Biochemist: The target is a bacterial protein-tyrosine-phosphatase: MSSSTEPVKVLFVCLGNICRSPVAEGVLRDKISEKGLVASVHIDSAGTGAWHVGEQPDRRMRLTARQFGVSLEDIRARKLADEDLWTFDHIFAMDRSNYEDICYLDASGAYHSRVQLFRTFDPSADSPDVPDPYYGGQDGFERVFEMVDRTCDAITEYLIEQHSLSAIGEPGRHK

The starting nanobody, numbered sequentially along its chain, is: QVQLQESGGGLVQAGGSLRLSCAASGNSRSFIGMGWYRQAPGKEREFVAAIIFNGSTRYADSVKGRFTISRDNAKNTVYLQMNSLKPEDTAVYYCASGGDLYWGQGTQVTVSS

This is the structural model for those sequences.
């Protein structure tokens, strides 16, 4: 716990930063907390558009997440910025259009290797996209939550393996 | 730069088997999820099977029980074992990675009746 090592930095990106990427942030944060890894993983979200900057996540998404025990109350929408490209170790695009927008921002291509489609971590996916629930009914928000929850289980496992994360700083069984 | 190279296609009699391979090179993050798609003449490309880094898999209903996807992480290679082949399985099979961001050139599978 007294490590000077920088946390692994994770960013979720969707269009408006009010539905898909906030729920991914909240869900991953809860799973990381359950593993005792809060000090080891920094999680944020952003939007490729600026229409909702400063707003809370969509009320329907907040209510849906709360029904499953996840709070999005502290999240505020923000615009994806150039500095996000070199700040975050993992950038997860919620759909292919988001992926293309991030890569367009990274004109040199220096950071493309950090950008992945979110749904590549879920083998049950029919599509690499998390659908935008904004213009749909309530069951769209529930489906998005379920997709995100399932996908974030695999992402949690991946982060732990890739970065050798450990909640326990026990004095060593190692020499 | 990601590159995917398929092999193992060919001509086979109905009821037979083939094993496709897809060797991947480039950024390892591009190989978190890998899969197979196929395209028959005059039809759209369709999903066949996918596998992610932890071994979890998914199959199209039309191939469940007949096809098995697997991976060798040490070789960055994904395999498609195709058993009980039918004429309807005739297609060009494409390897894909990164949620369909990267594609191989395809390998022809022809199942004769």

Structural biologist: All the structures and binding changes here are computational predictions, not experimental observations.

Biochemist: What does I32L do in the nanobody's CDR1?

Structural biologist: It ranks far worse. I32 nestles against the target's T120, F121 and Y158, whereas the leucine variant has no reliable docking position. Leucine is just as hydrophobic but branches farther from the backbone, so shape probably matters here.

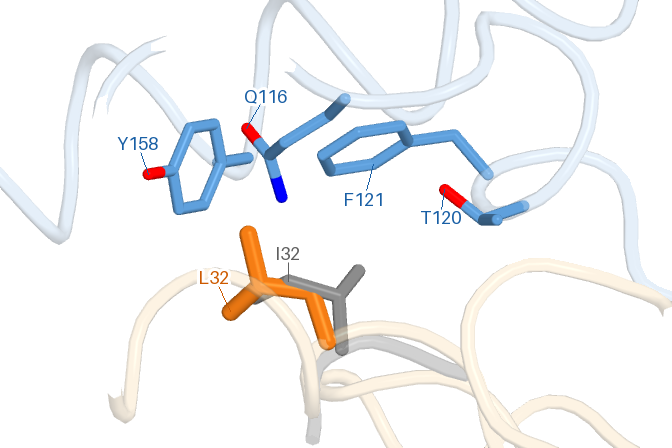
I32L beside target Q116, T120, F121 and Y158, with the old side chain gray, the new one orange and target residues blue. The close-ups each come from a single predicted structure, whose polar contacts are dashed; the text follows the consensus of the predictions, so the two can differ.

Biochemist: And N54H, in CDR2?

Structural biologist: That is predicted to be very damaging. N54 hydrogen-bonds to the target's E157, and with histidine the binding geometry becomes uncertain. The larger ring may be unable to put a donor where the amide does.

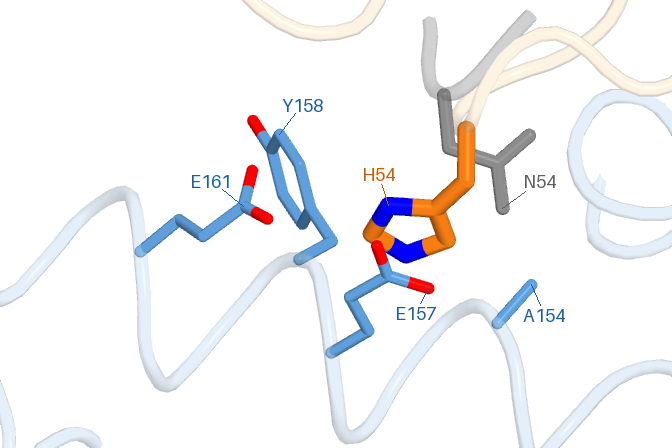
N54H, superimposed on the baseline's pose, near target A154, E157, Y158 and E161.

Biochemist: How does S56N, in the same loop, compare with the baseline?

Structural biologist: It ranks worse. S56 only grazes the target's P123, and the asparagine variant cannot be placed with confidence. So slight a contact does not explain the loss.

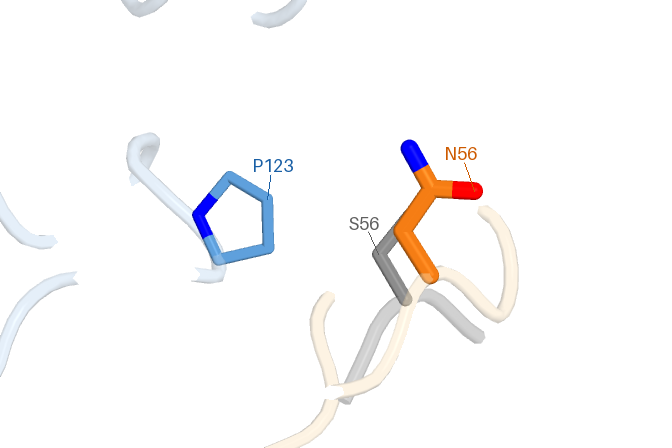
S56N next to target P123.

Biochemist: What about I52W, also in CDR2?

Structural biologist: That variant is expected to be a much weaker binder. I52 rests against the target's F121 and P123. With tryptophan no dependable complex emerges, plausibly because the indole is too bulky for that space.

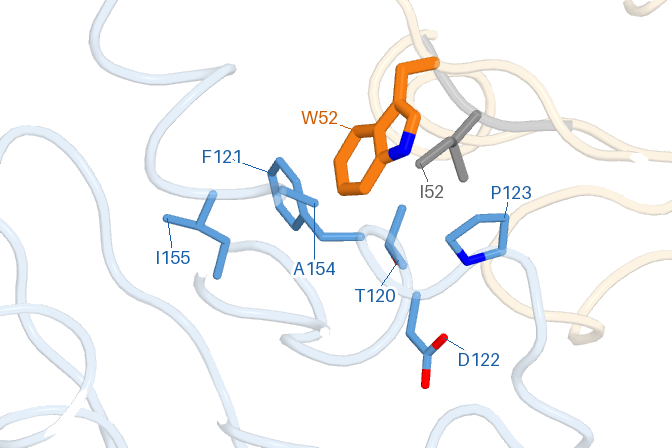
I52W among target T120, F121, D122, P123, A154 and I155.

Biochemist: Over in CDR3, how does Y102H fare?

Structural biologist: It is far inferior by the score, so the starting design remains the baseline. Y102 merely brushes the target's Y99, yet histidine leaves the docking unresolved. The contacts offer no clear reason.

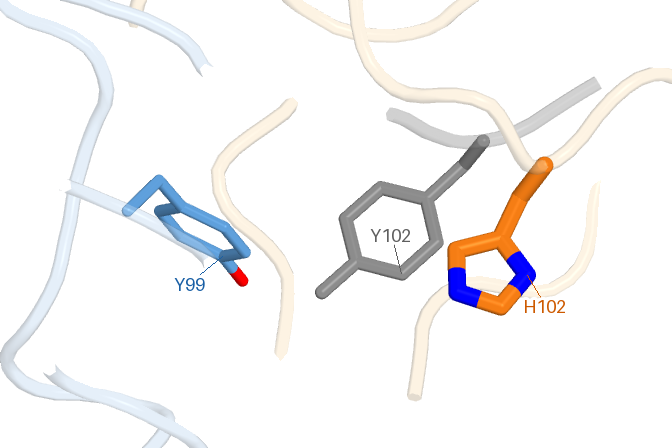
Y102H, overlaid on the baseline's pose, beside target Y99.

Biochemist: What happens with G33R in CDR1?

Structural biologist: It ranks better and becomes the baseline. Glycine hardly reaches the target's T120, while arginine lies against it and hydrogen-bonds to the backbone of target A125. The binder's R58 loses its hydrogen bond to the backbone of target S124, but the new contacts apparently outweigh that. Arginine's length and donor-rich tip suit a loop with accessible carbonyls.

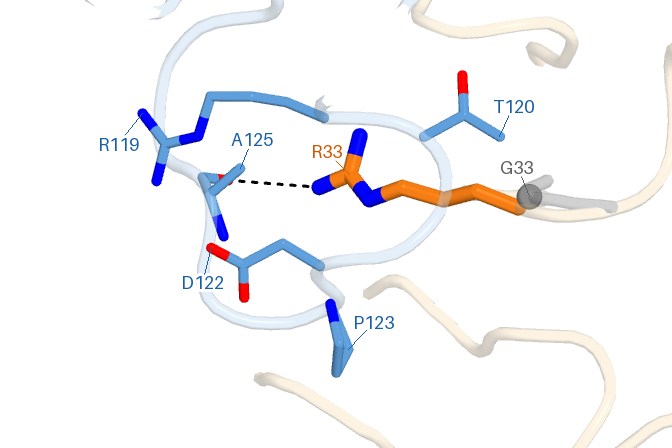
G33R with target R119, T120, D122, P123 and A125.

Biochemist: And R33Y at that same position?

Structural biologist: It is predicted to bind far more weakly, so R33 stays. Tyrosine yields no trustworthy arrangement to replace arginine's contacts with target T120 and A125. Filling the space is evidently not enough, and a rigid ring probably cannot follow the path of a flexible chain.

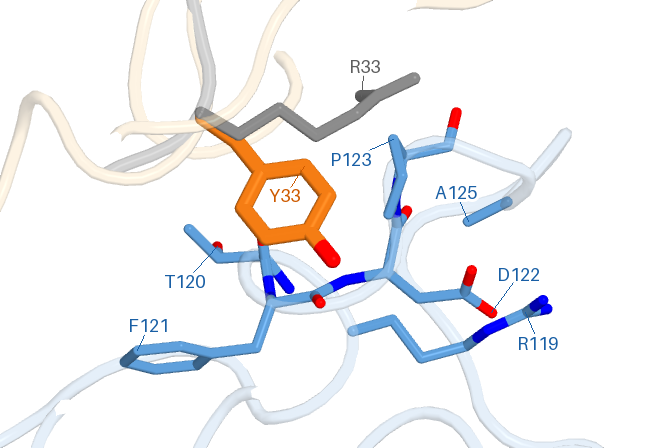
R33Y, laid over the baseline's pose, near target R119, T120, F121, D122, P123 and A125.

Biochemist: What does G98R do in CDR3?

Structural biologist: It ranks far worse. G98 makes only glancing contact with the target's L117 and T120, and the arginine variant has no well-defined binding mode. This glycine may leave no room for a long side chain, or may permit a backbone shape the loop needs.

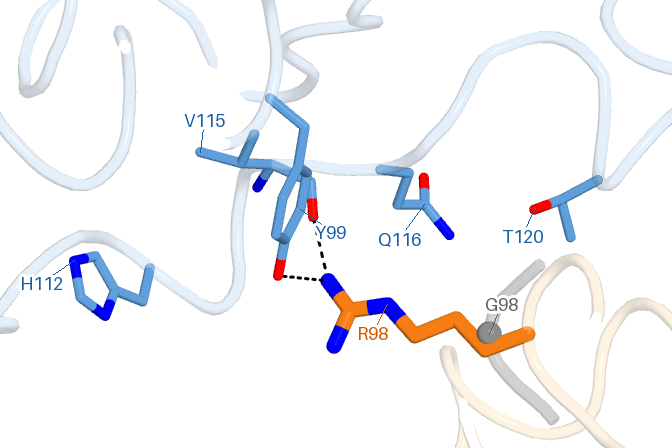
G98R amid target Y99, H112, V115, Q116 and T120.

Biochemist: How about I32V in CDR1 together with R58K in CDR2?

Structural biologist: The pair is predicted to be advantageous, and both are carried forward. V32 keeps the target's F121 and Y158 but lets go of T120. Unlike leucine, valine retains isoleucine's branching next to the backbone, which may be why it fits. R58 lies against target P123 and S124, whereas K58 drops P123, keeps S124 and hydrogen-bonds to its backbone.

Elsewhere, the binder's N27 gains a hydrogen bond to the backbone of target S113, and the binder's G99 loses a backbone hydrogen bond to target T120. Neither substitution appears alone, so the credit cannot be divided.

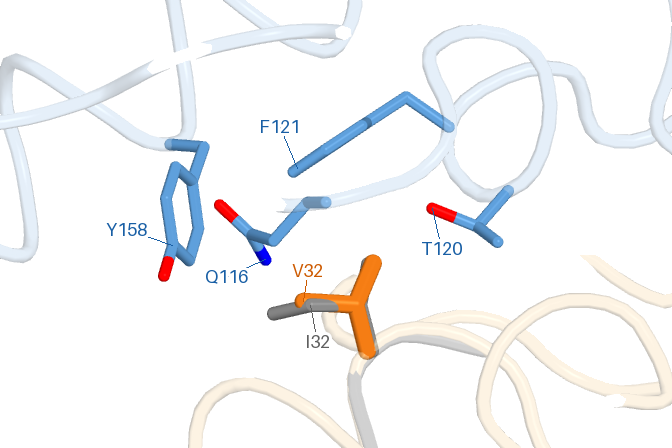
I32V beside target Q116, T120, F121 and Y158.

Biochemist: What is the effect of R29Y in CDR1?

Structural biologist: It is expected to weaken binding greatly. R29 hydrogen-bonds to the target's H90 and the backbone of D89, and rests against Q116, to which its own backbone also bonds. Tyrosine keeps that backbone bond and touches target H90, S113, R114 and Q116, but loses the hydrogen bonds to D89 and H90. Broader contact seems a poor exchange for those polar links.

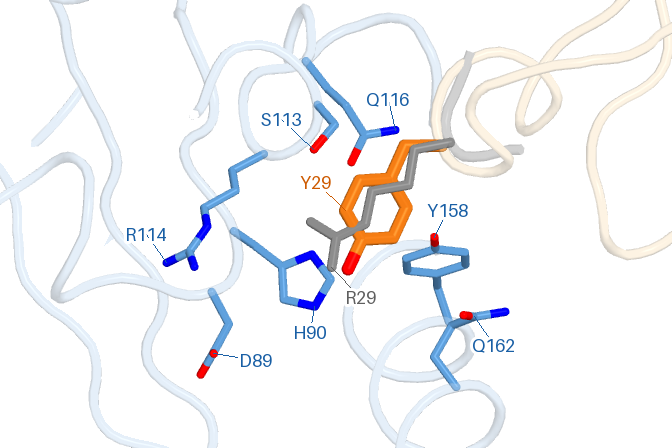
R29Y with target D89, H90, S113, R114, Q116, Y158 and Q162.

Biochemist: And R29V?

Structural biologist: That also ranks far below the baseline, so R29 is kept. No convincing placement emerges. Valine is short and has no side-chain donor, which fits the inference that arginine's bonds to target D89 and H90 matter.

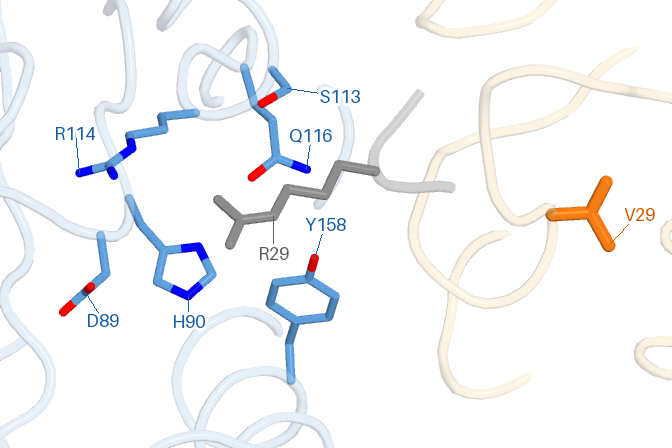
R29V, superimposed on the baseline's pose, near target D89, H90, S113, R114, Q116 and Y158.

Biochemist: What comes of combining N54D in CDR2 with Y102F in CDR3?

Structural biologist: The variant is far inferior by the score. N54's hydrogen bond to target E157 disappears, and D54 finds no lasting partner. F102 skims target Y99 much as tyrosine does, while the binder's G99 regains its backbone bond to target T120. Replacing a donor with a negative charge beside a glutamate is the likelier culprit, although Y102F cannot be excluded.

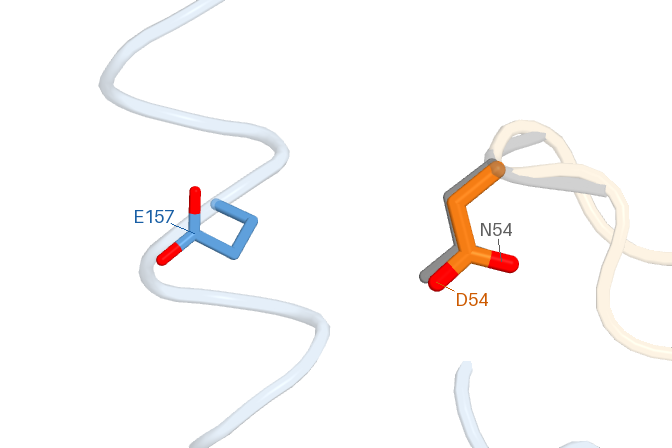
N54D opposite target E157.

Biochemist: What about a positive charge there, with N54R?

Structural biologist: It is predicted to bind much more weakly. R54 forms a salt bridge with target E161 and touches E157, but the hydrogen bond to E157 is gone. The neighboring binder residue F53 also loses contact with target F121 and A154. Taken with histidine and aspartate, this suggests the site favors a compact, neutral donor that leaves F53 seated.

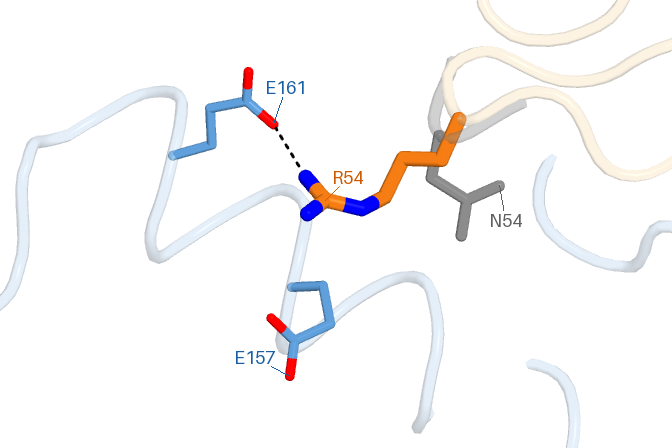
N54R with target E157 and E161.

Biochemist: How does F53R itself fare?

Structural biologist: It ranks far worse. F53 sits among the target's F121, A154, E157 and Y158, and arginine leaves the complex poorly determined. Despite the nearby glutamate, this largely nonpolar patch probably needs a hydrophobic ring more than a countercharge.

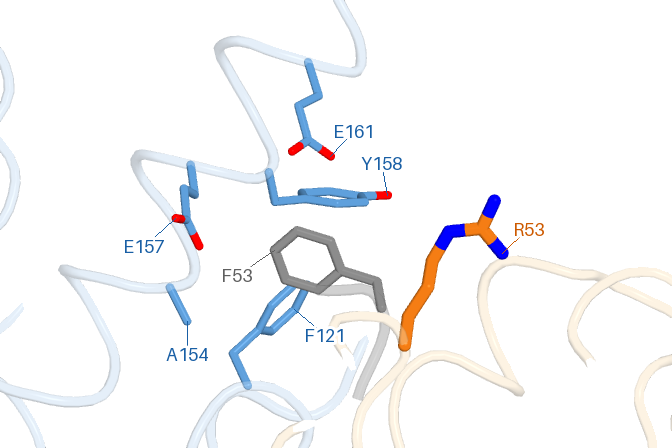
F53R among target F121, A154, E157, Y158 and E161.

Biochemist: And G99F in the nanobody's CDR3?

Structural biologist: It is expected to be a stronger binder, and it is adopted. G99 has only marginal contact with the target's L117, T120 and P128. Phenylalanine spreads across target R119, T120, A125, S127 and P128, and the binder's D100 gains a salt bridge with target R96. The ring probably fills space that glycine leaves empty between a helix and a loop.

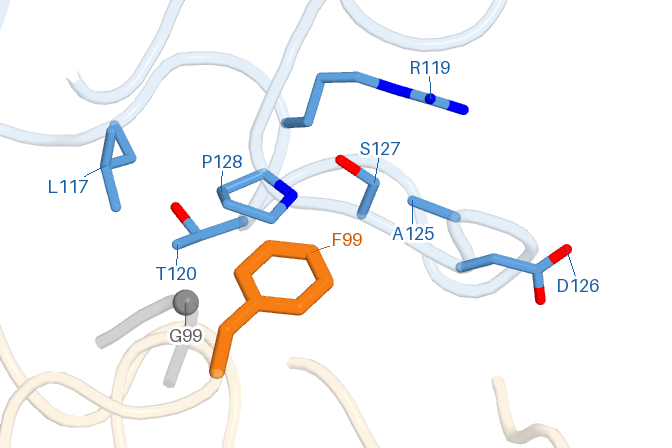
G99F with target L117, R119, T120, A125, D126, S127 and P128.

Biochemist: Which design ranks best overall?

Structural biologist: The one carrying I32V, G33R, R58K and G99F. It ranks far better than the start, and its interface is confidently predicted. Its sequence is: QVQLQESGGGLVQAGGSLRLSCAASGNSRSFVRMGWYRQAPGKEREFVAAIIFNGSTKYADSVKGRFTISRDNAKNTVYLQMNSLKPEDTAVYYCASGFDLYWGQGTQVTVSS

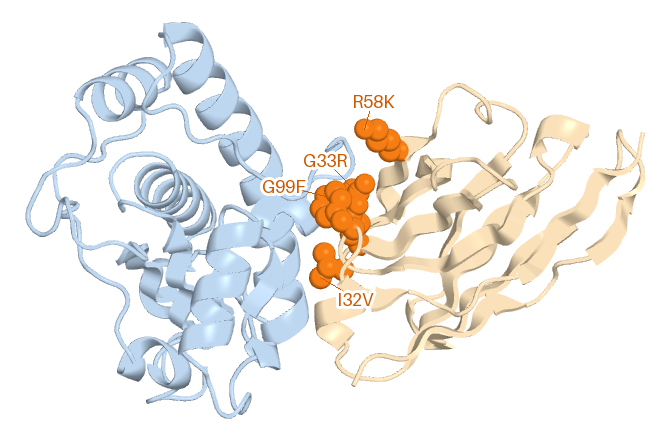
The final complex, with the target pale blue, the binder pale orange and side chains that differ from the start as orange spheres.

Biochemist: So what does this target want from a binder?

Structural biologist: The predictions favor a closely fitted hydrophobic center. The binder's F53 supplies an aromatic ring against target F121, A154, E157 and Y158. Compact, branched V32 meets target F121 and Y158, plus T120 again in the final model, and I52 rests against target P123. In CDR3, F99 covers the surface around target T120 and P128, while L101 meets target Y99 and L117.

Around that center, they favor well-placed hydrogen bonds, many to the target's backbone. The binder's long R29 reaches target D89 and H90, and R33 bonds to the backbone of target D122, P123 and A125 in the final model. Binder N27 pairs with target S113, K58 with S124, and the small amide of N54 with E157. The binder's D100 adds a salt bridge to target R96.

They disfavor leucine at binder position 32, tryptophan at 52, arginine at 53 or 98, replacing N54, and trading R29 or R33 for the uncharged residues tried. Even the binder's lightly engaged S56 and Y102 look best left alone. Added bulk is favored only where it appears to fit, as at 33 and 99, and a new salt bridge is not worth unseating the hydrophobic center.